The target is the Activator of Hsp90 ATPase homologue 1/2-like C-terminal domain-containing protein.

Target sequence: MKSIQQKYIINAPLAKVWQALVDPSLIEDWGGGPAKMGDQAGFEFELWGGDIYGKNIEVVPQSKLVQEWTAGEWNQPSKVTLTLSGKGNKTTVELLHEDVPDGETLEFEDGWKTNYLGPLKEYAENFL

Starting nanobody, numbered sequentially along the chain: EVQLVESGGGLVQAGGSLRLSCVASGITIRGRILAWYRQPPGNERDWVATIGPFRIKYADSVKGRFTVSRDNAKNTLYLQMNSLEPEDTATYYCWDEEEDIWGQGTLVTVSS

A model of the two together, with the target as the first chain:
Amino acid sequence: MKSIQQKYIINAPLAKVWQALVDPSLIEDWGGGPAKMGDQAGFEFELWGGDIYGKNIEVVPQSKLVQEWTAGEWNQPSKVTLTLSGKGNKTTVELLHEDVPDGETLEFEDGWKTNYLGPLKEYAENFL
Amino acid sequence: EVQLVESGGGLVQAGGSLRLSCVASGITIRGRILAWYRQPPGNERDWVATIGPFRIKYADSVKGRFTVSRDNAKNTLYLQMNSLEPEDTATYYCWDEEEDIWGQGTLVTVSS
């Protein structure tokens, strides 16, 4: 099992970036759909039609989202922590993704950049 | 209307390489679950590889020799095939999981 760390500086207000993480309509707009998502601990979510699925473990609005993530037939979930901070029109998002199966780490590293937080950043900066 | 159009097939000597393309229209391929399948002459369609938002999976028979990629700007899925063997001879198809749509296929013939 391996860990992934990434940091994004997003030129958008904290509240808007938070909504792009937890509002299924916005998730579908930046490319993470079909999505089921909510902002409550215990919420069972799906991204990309269930290619990624899991559960919200801890939700601190506009500050922290902790999720269990499962892909395919993984024997156990991985853990995603997204931490947000910032002022005005600038938000920092820090990703920690722990317990990623060996052999999948490079693909998940790229997927976060190419298909999740990269598109989310672009969306938040240009459309919110 | 969703369409997938494969190209790049042809005749190649064993040990050679080919790159197949699958151009999509009617969908944006970023993050979508797409796959390559192949149908050897006189046989059923076999799974080759699947690419999703976070994972790429390969059939054991092609691991280390074939690479799937996508170019989001060109809305195109690729299959890079190296170290080709006569057993790789087949019609290759791309498939979109969400719409359950197939391309028309492109023929790859690997001669000994």

All structures and binding outcomes here are computer predictions, not measurements.

## Variant 1: Pro53Glu

Pro53, in the binder's CDR2 loop, rests against target Trp48, Asp51 and Asn115 and makes a backbone hydrogen bond to Asn115. Carrying Pro53Glu, the binder is predicted to bind far more weakly than its parent, the best design so far, which here is the starting nanobody.

The variant has no reliable placement on the target, so there are no new contacts to read. Proline's ring restrains the backbone and offers a compact nonpolar surface, and losing both is a plausible cause. A negative charge beside target Asp51 may add to the cost.

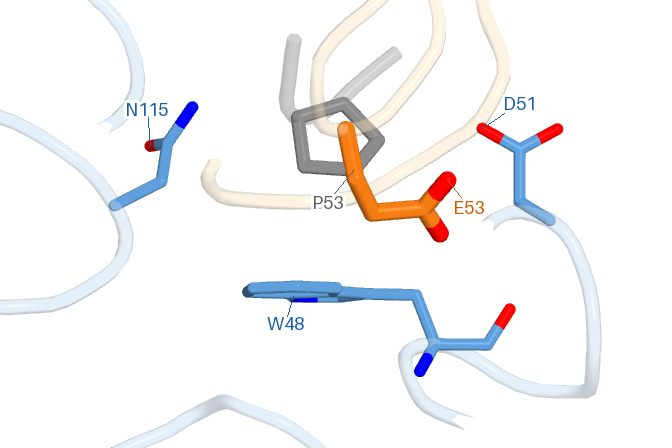
Pro53Glu near target Trp48, Asp51 and Asn115, with the old side chain in gray, the new one in orange and target residues in blue. In every panel, a dashed line is a polar contact in that particular model; the text follows the consensus of the predictions, so the two can differ.

## Variant 2: Gly31Tyr/Arg55Tyr

The backbone of binder Gly31, in CDR1, hydrogen-bonds to target Asn115. Arg55, in CDR2, lies against target Ala71 and Phe108 and forms a salt bridge with Glu104. With tyrosine at both positions, this is likely a far poorer binder than the parent.

No dependable complex emerges. A large ring might crowd the close approach that glycine allows, or fit badly in the space that held the flexible arginine. Because the changes come together, neither can be singled out.

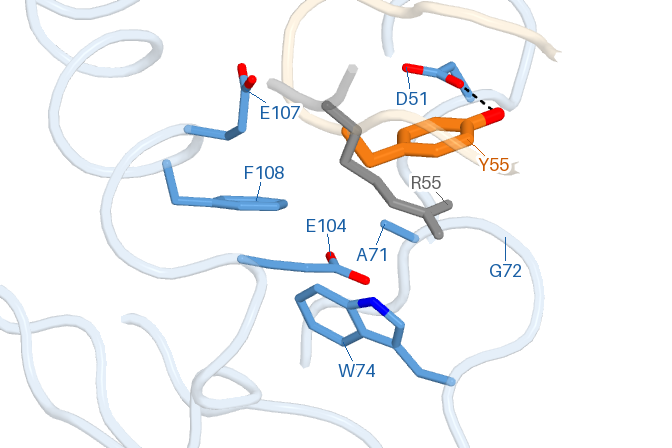
Arg55Tyr, with target residues including Ala71, Glu104 and Phe108.

## Variant 3: Arg55Leu/Lys57Tyr

Binder Arg55 still has its salt bridge to target Glu104 and its contacts with Ala71 and Phe108, while Lys57, further along CDR2, only grazes target Glu73. What is modeled here is Arg55Leu/Lys57Tyr, and it appears to enhance binding.

Leu55 now sits against target Glu104 and Phe108, and Tyr57 lies on Gly72. The salt bridge is evidently dispensable in this combination, perhaps because an exposed ion pair gains little over contact with water. Leucine suits the nonpolar face of a phenylalanine, and a flat ring can settle close to the backbone at a glycine. The gain belongs to the pair, and both changes pass into the new parent.

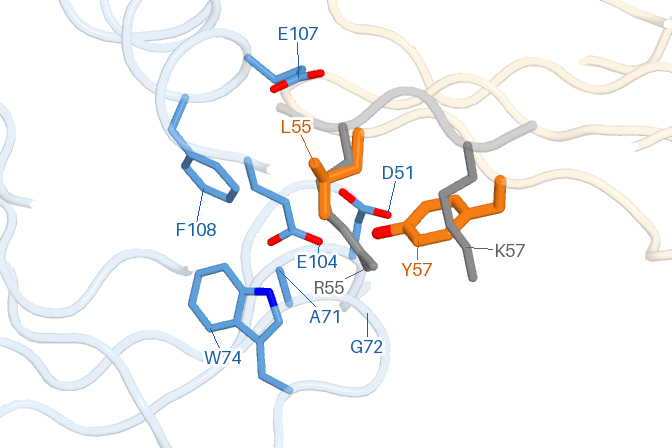
Arg55Leu/Lys57Tyr, with target residues including Gly72, Glu104 and Phe108.

## Variant 4: Phe54Leu

Binder Phe54, in CDR2, is surrounded by target Trp48, Ile52, Trp69, Phe108, Gly111, Trp112 and Tyr116, a largely aromatic pocket. Carrying Phe54Leu, the binder is greatly impaired in predicted binding relative to the parent.

Its position on the target becomes uncertain. Leucine is hydrophobic too, so greasiness alone seems insufficient. The pocket probably needs the size and flat shape of a phenyl ring, which can meet the surrounding rings by both edge and face.

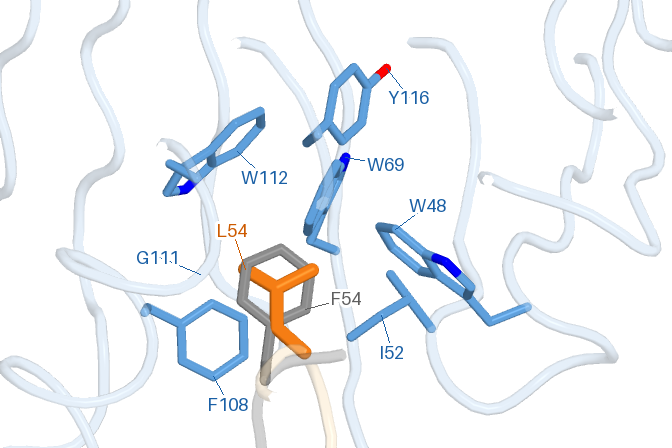
Phe54Leu among target Trp48, Ile52, Trp69, Phe108, Gly111, Trp112 and Tyr116.

## Variant 5: Phe54Ser

The parent's Phe54 occupies that same pocket, between the target's strand residues Ile52 and Trp69 and helical residues such as Phe108 and Trp112. Phe54Ser likely makes a much poorer binder than the parent.

Again no binding arrangement can be trusted. Serine would leave most of the pocket empty and bring a hydroxyl into nonpolar surroundings. Together with the leucine result, this suggests that the ring anchors the interface.

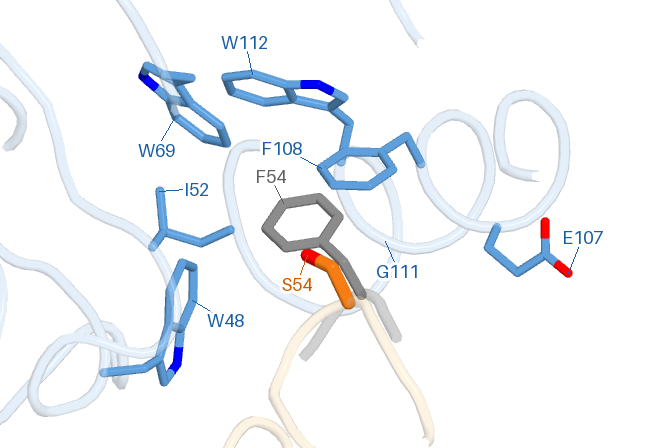
Phe54Ser, with the variant laid onto the parent's pose, near target residues including Trp48, Trp69, Phe108 and Trp112.

## Variant 6: Leu55Ile

Binder Leu55 touches target Glu104 and Phe108. When Leu55Ile is modeled, it appears to impair binding, and the parent stays.

Ile55 keeps the contact with target Phe108 but meets Ala71 instead of Glu104. The two side chains are isomers, so the difference is presumably one of shape. Isoleucine branches right beside the backbone, whereas leucine branches one carbon further out and may lie better along the target helix.

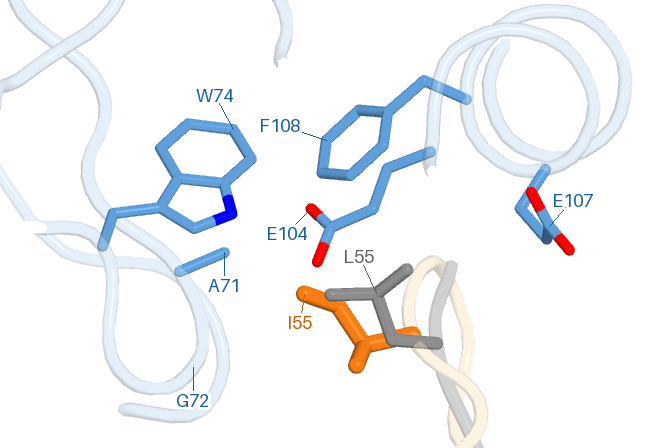
Leu55Ile, with target residues including Ala71, Glu104 and Phe108.

## Variant 7: Gly52Tyr/Pro53Ser

Binder Gly52 just brushes target Asp51, and its neighbor Pro53 contacts target Trp48, Asp51 and Asn115. Carrying Gly52Tyr/Pro53Ser, the binder is expected to bind far less well than the parent.

The prediction settles on no clear complex. Glycine permits unusual backbone angles and proline restricts them, so together they may shape the turn that presents Phe54. Replacing both could distort that turn, although the bulk of tyrosine alone might also be responsible.

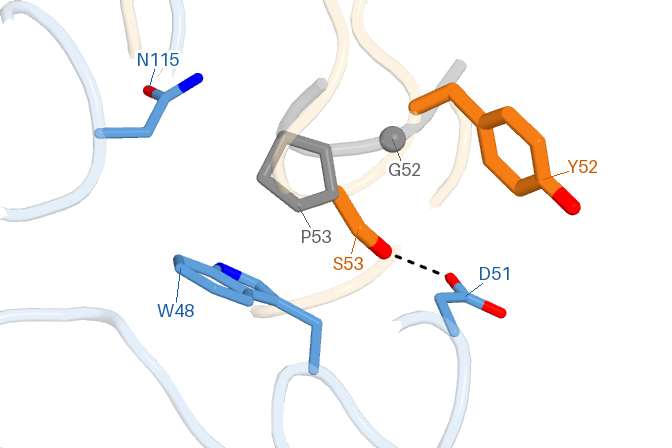
Gly52Tyr/Pro53Ser near target Trp48, Asp51 and Asn115.

## Variant 8: Pro53Arg

In the parent, Pro53 nestles against target Trp48 and Asp51, with its backbone bonded to Asn115. With Pro53Arg, the design is likely a far weaker binder than the parent.

There is no credible docked structure, and hence no evidence of a salt bridge to target Asp51. Since glutamate and arginine both fare badly here, the sign of the charge is unlikely to be the main issue. Loss of proline's compact, rigid ring fits both results, as well as the variant containing serine.

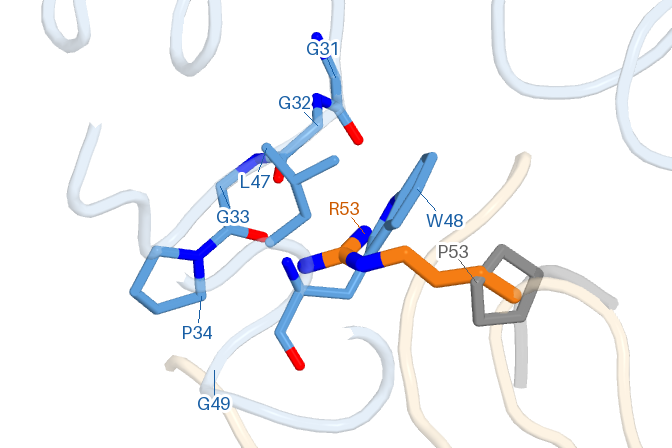
Pro53Arg, with the variant laid onto the parent's pose, near target residues including Pro34, Leu47, Trp48 and Gly49.

## Variant 9: Gly52Pro

Binder Gly52 has only a glancing contact with target Asp51. The change modeled is Gly52Pro, and it appears to impair binding severely.

The binder no longer finds a well-defined position, which the loss of so faint a contact does not explain. More likely the loop needs glycine's backbone freedom or its lack of a side chain, and both proline and the earlier tyrosine remove these. A residue can matter without touching much.

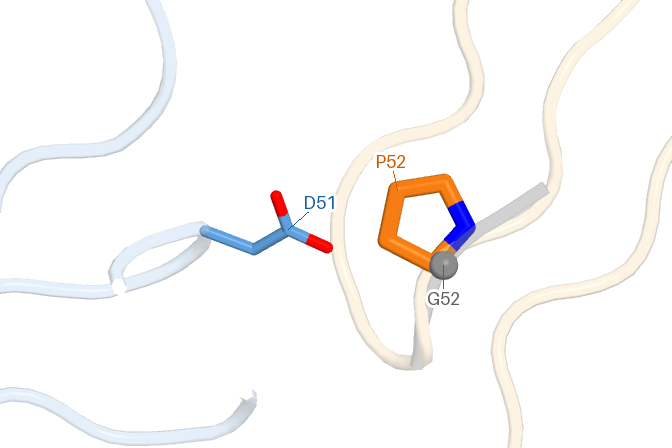
Gly52Pro beside target Asp51.

## Variant 10: Phe54Tyr/Glu98Asn

Binder Phe54 sits in the target's aromatic pocket, while Glu98, in CDR3, leans on target Pro34. Carrying Phe54Tyr/Glu98Asn, the binder is predicted to be much weaker than the parent.

The modeled complex is too uncertain to inspect. Tyrosine keeps the ring but adds a hydroxyl, which needs room and a hydrogen-bond partner that a nonpolar pocket may not supply. That is a reasonable suspicion, but Glu98Asn could also contribute.

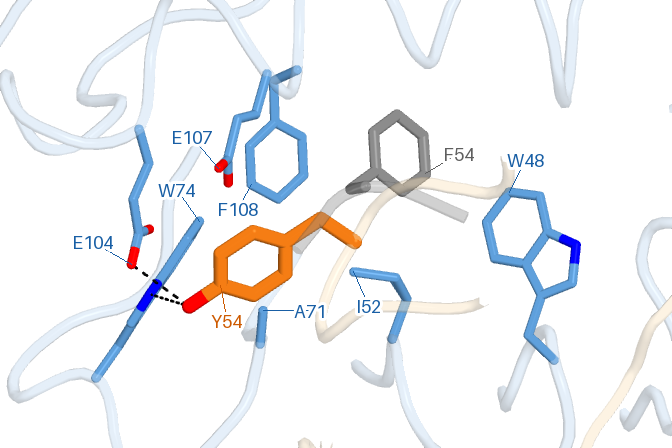
Phe54Tyr, with target residues including Trp48, Ile52 and Phe108.

## Variant 11: Leu55Phe

The parent's Leu55 lies along the target helix at Glu104 and Phe108. Leu55Phe likely gives a poorer binder than the parent.

Phe55 touches target Glu107 instead, and the whole binder shifts. Binder Gly31 trades its backbone hydrogen bond to target Asn115 for one to Asp51, and binder Ile33 loses contact with that aspartate. Binder Pro53 leaves target Trp48 and gains Ala71, while binder Arg30 meets target Gly50. The ring seems too bulky for leucine's place, and the new contacts apparently do not repay those lost.

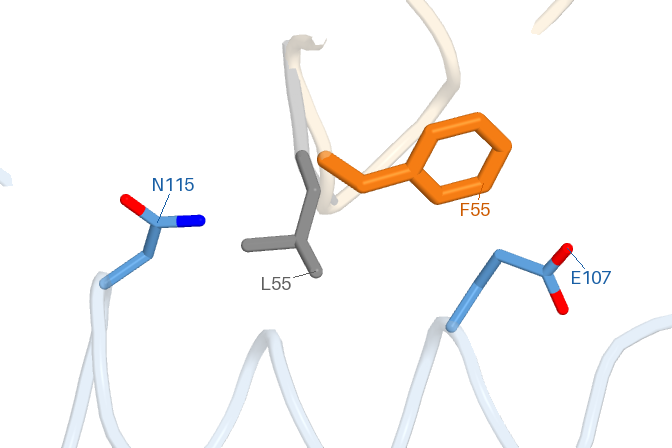
Leu55Phe, with the parent laid onto the new pose, near target Glu107 and Asn115.

## Variant 12: Leu55Ile/Tyr57Thr

Binder Leu55 contacts target Glu104 and Phe108, and Tyr57 covers target Gly72. Modeled together, Leu55Ile/Tyr57Thr appears to impair binding greatly.

Ile55 again meets target Ala71 and Phe108, but Thr57 makes no lasting contact, and binder Glu98 loses its touch on target Pro34. Leu55Ile alone has a milder predicted cost, so the comparison suggests that Tyr57 makes a contribution of its own. Threonine is probably too short to reach target Gly72.

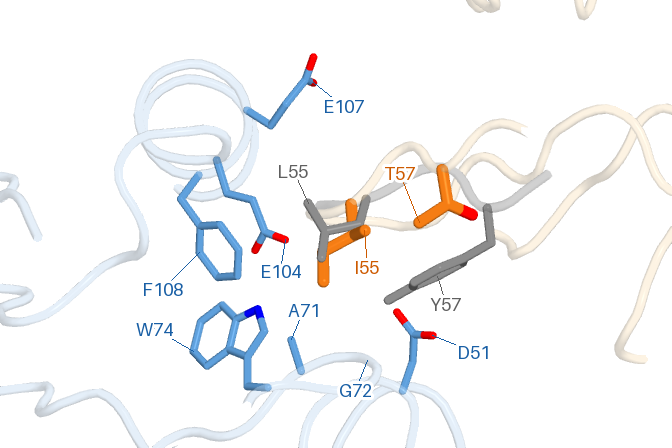
Leu55Ile/Tyr57Thr, with target residues including Ala71, Gly72, Glu104 and Phe108.

## Variant 13: Arg30Tyr/Phe54Leu

In this parent, binder Arg30 in CDR1 hydrogen-bonds to the backbone of target Thr114, and Phe54 fills the aromatic pocket. Carrying Arg30Tyr/Phe54Leu, the binder falls far below the parent in predicted binding.

No convincing placement is found. Phe54Leu has this effect by itself, so all we learn about Arg30Tyr is that it does not rescue the loss of the ring.

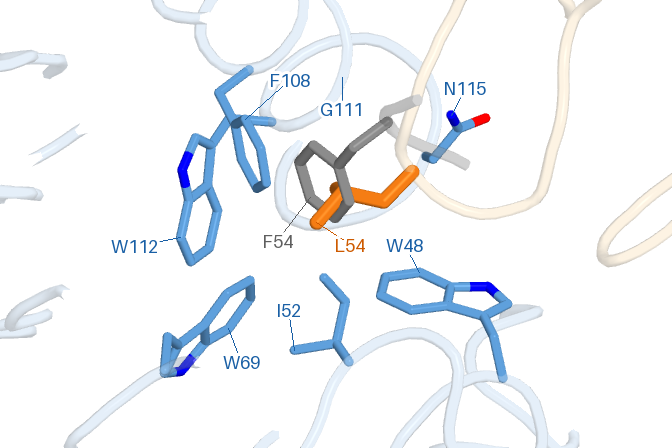
Phe54Leu, with target residues including Trp48, Trp69, Phe108 and Trp112.

## Variant 14: Ile33Leu/Phe54Ile

Binder Ile33, in CDR1, touches target Trp48 and Asp51, and Phe54 meets Trp48 as part of its pocket. Ile33Leu/Phe54Ile likely yields a far poorer binder than the parent.

The way it would bind is left unresolved. Isoleucine, like leucine, lacks a flat ring, so position 54 is the natural suspect, though the effect of Ile33Leu cannot be separated.

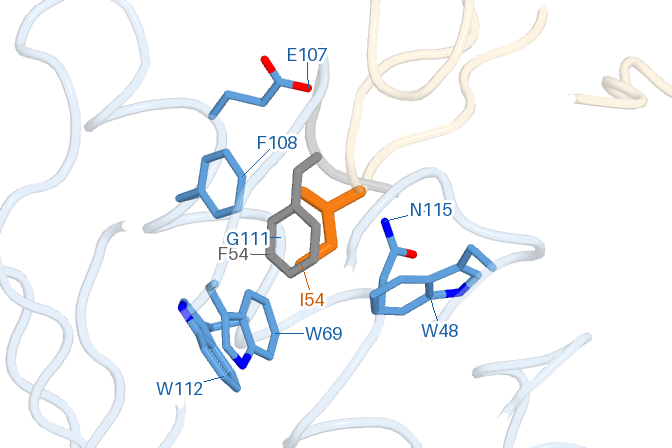
Phe54Ile, with target residues including Trp48, Trp69, Phe108 and Trp112.

## Variant 15: Glu98Trp

Binder Glu98 reaches from CDR3 to target Pro34. What is modeled in this case is Glu98Trp, and it appears to enhance binding greatly.

Trp98 spreads across target Glu28, Gly33 and Pro34, and binder Arg30 gains packing against target Thr114. Proline rings stack well on aromatic faces, and glycine leaves the backbone accessible, so a broad indole probably suits this patch. Removing a negative charge near target Glu28 may help too. Trp98 joins Leu55 and Tyr57 in the new parent.

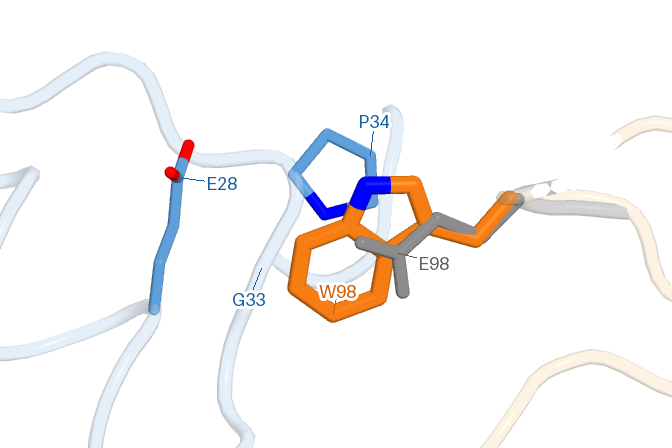
Glu98Trp beside target Glu28, Gly33 and Pro34.

## Variant 16: Ile33Val

Binder Ile33 rests on target Trp48 and Asp51. Carrying Ile33Val, the binder is improved in predicted binding relative to the parent.

Val33 touches only target Asp51, and binder Pro53 regains packing against that same residue. Valine keeps isoleucine's branching with one carbon fewer, which may let CDR2 settle closer, although the contacts alone do not establish this. The change is kept.

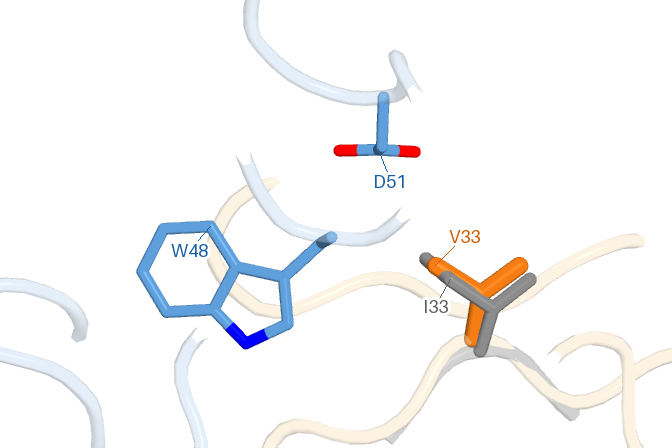
Ile33Val near target Trp48 and Asp51.

## What the target wants

The best design overall carries Ile33Val/Arg55Leu/Lys57Tyr/Glu98Trp. It has a confidently modeled interface and is predicted to bind far better than the starting nanobody.

Final sequence: EVQLVESGGGLVQAGGSLRLSCVASGITIRGRVLAWYRQPPGNERDWVATIGPFLIYYADSVKGRFTVSRDNAKNTLYLQMNSLEPEDTATYYCWDEWEDIWGQGTLVTVSS

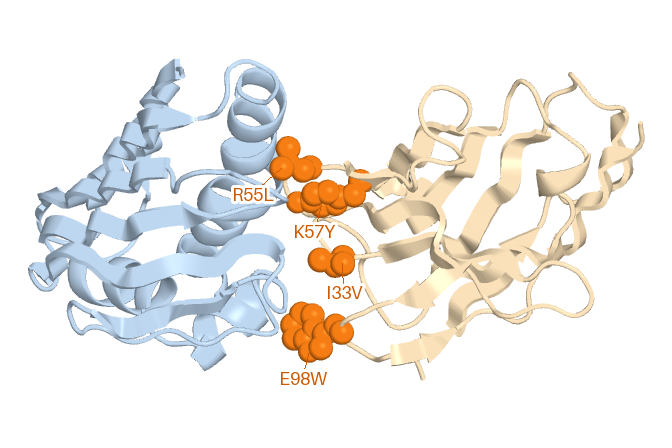
The final complex, with the target in pale blue, the binder in pale orange and side chains that differ from the start as orange spheres.

The predictions favor an interface built around CDR2. Binder position 54 calls for phenylalanine, in the pocket lined by target Trp48, Ile52, Trp69, Phe108, Gly111 and Trp112. Glycine at 52 and proline at 53 are best retained, probably because they position that ring. The backbones of binder Pro53 and Gly31 hydrogen-bond to target Asn115, and in the final design Gly31 also bonds to target Trp48.

Around this core, the predictions favor leucine at 55 against target Glu104 and Phe108, and tyrosine at 57, which in the final design both covers target Gly72 and hydrogen-bonds to its backbone. They also favor a small valine at 33 beside target Asp51 and a broad tryptophan at 98 over target Glu28, Gly33 and Pro34.

They argue against smaller or aliphatic side chains at 54, charged replacements at 53, proline at 52, isoleucine or phenylalanine at 55 and a short side chain at 57. Tyrosine at 30, 31, 52, 54 or 55 appears only in poorly faring pairs, so those warnings are less certain.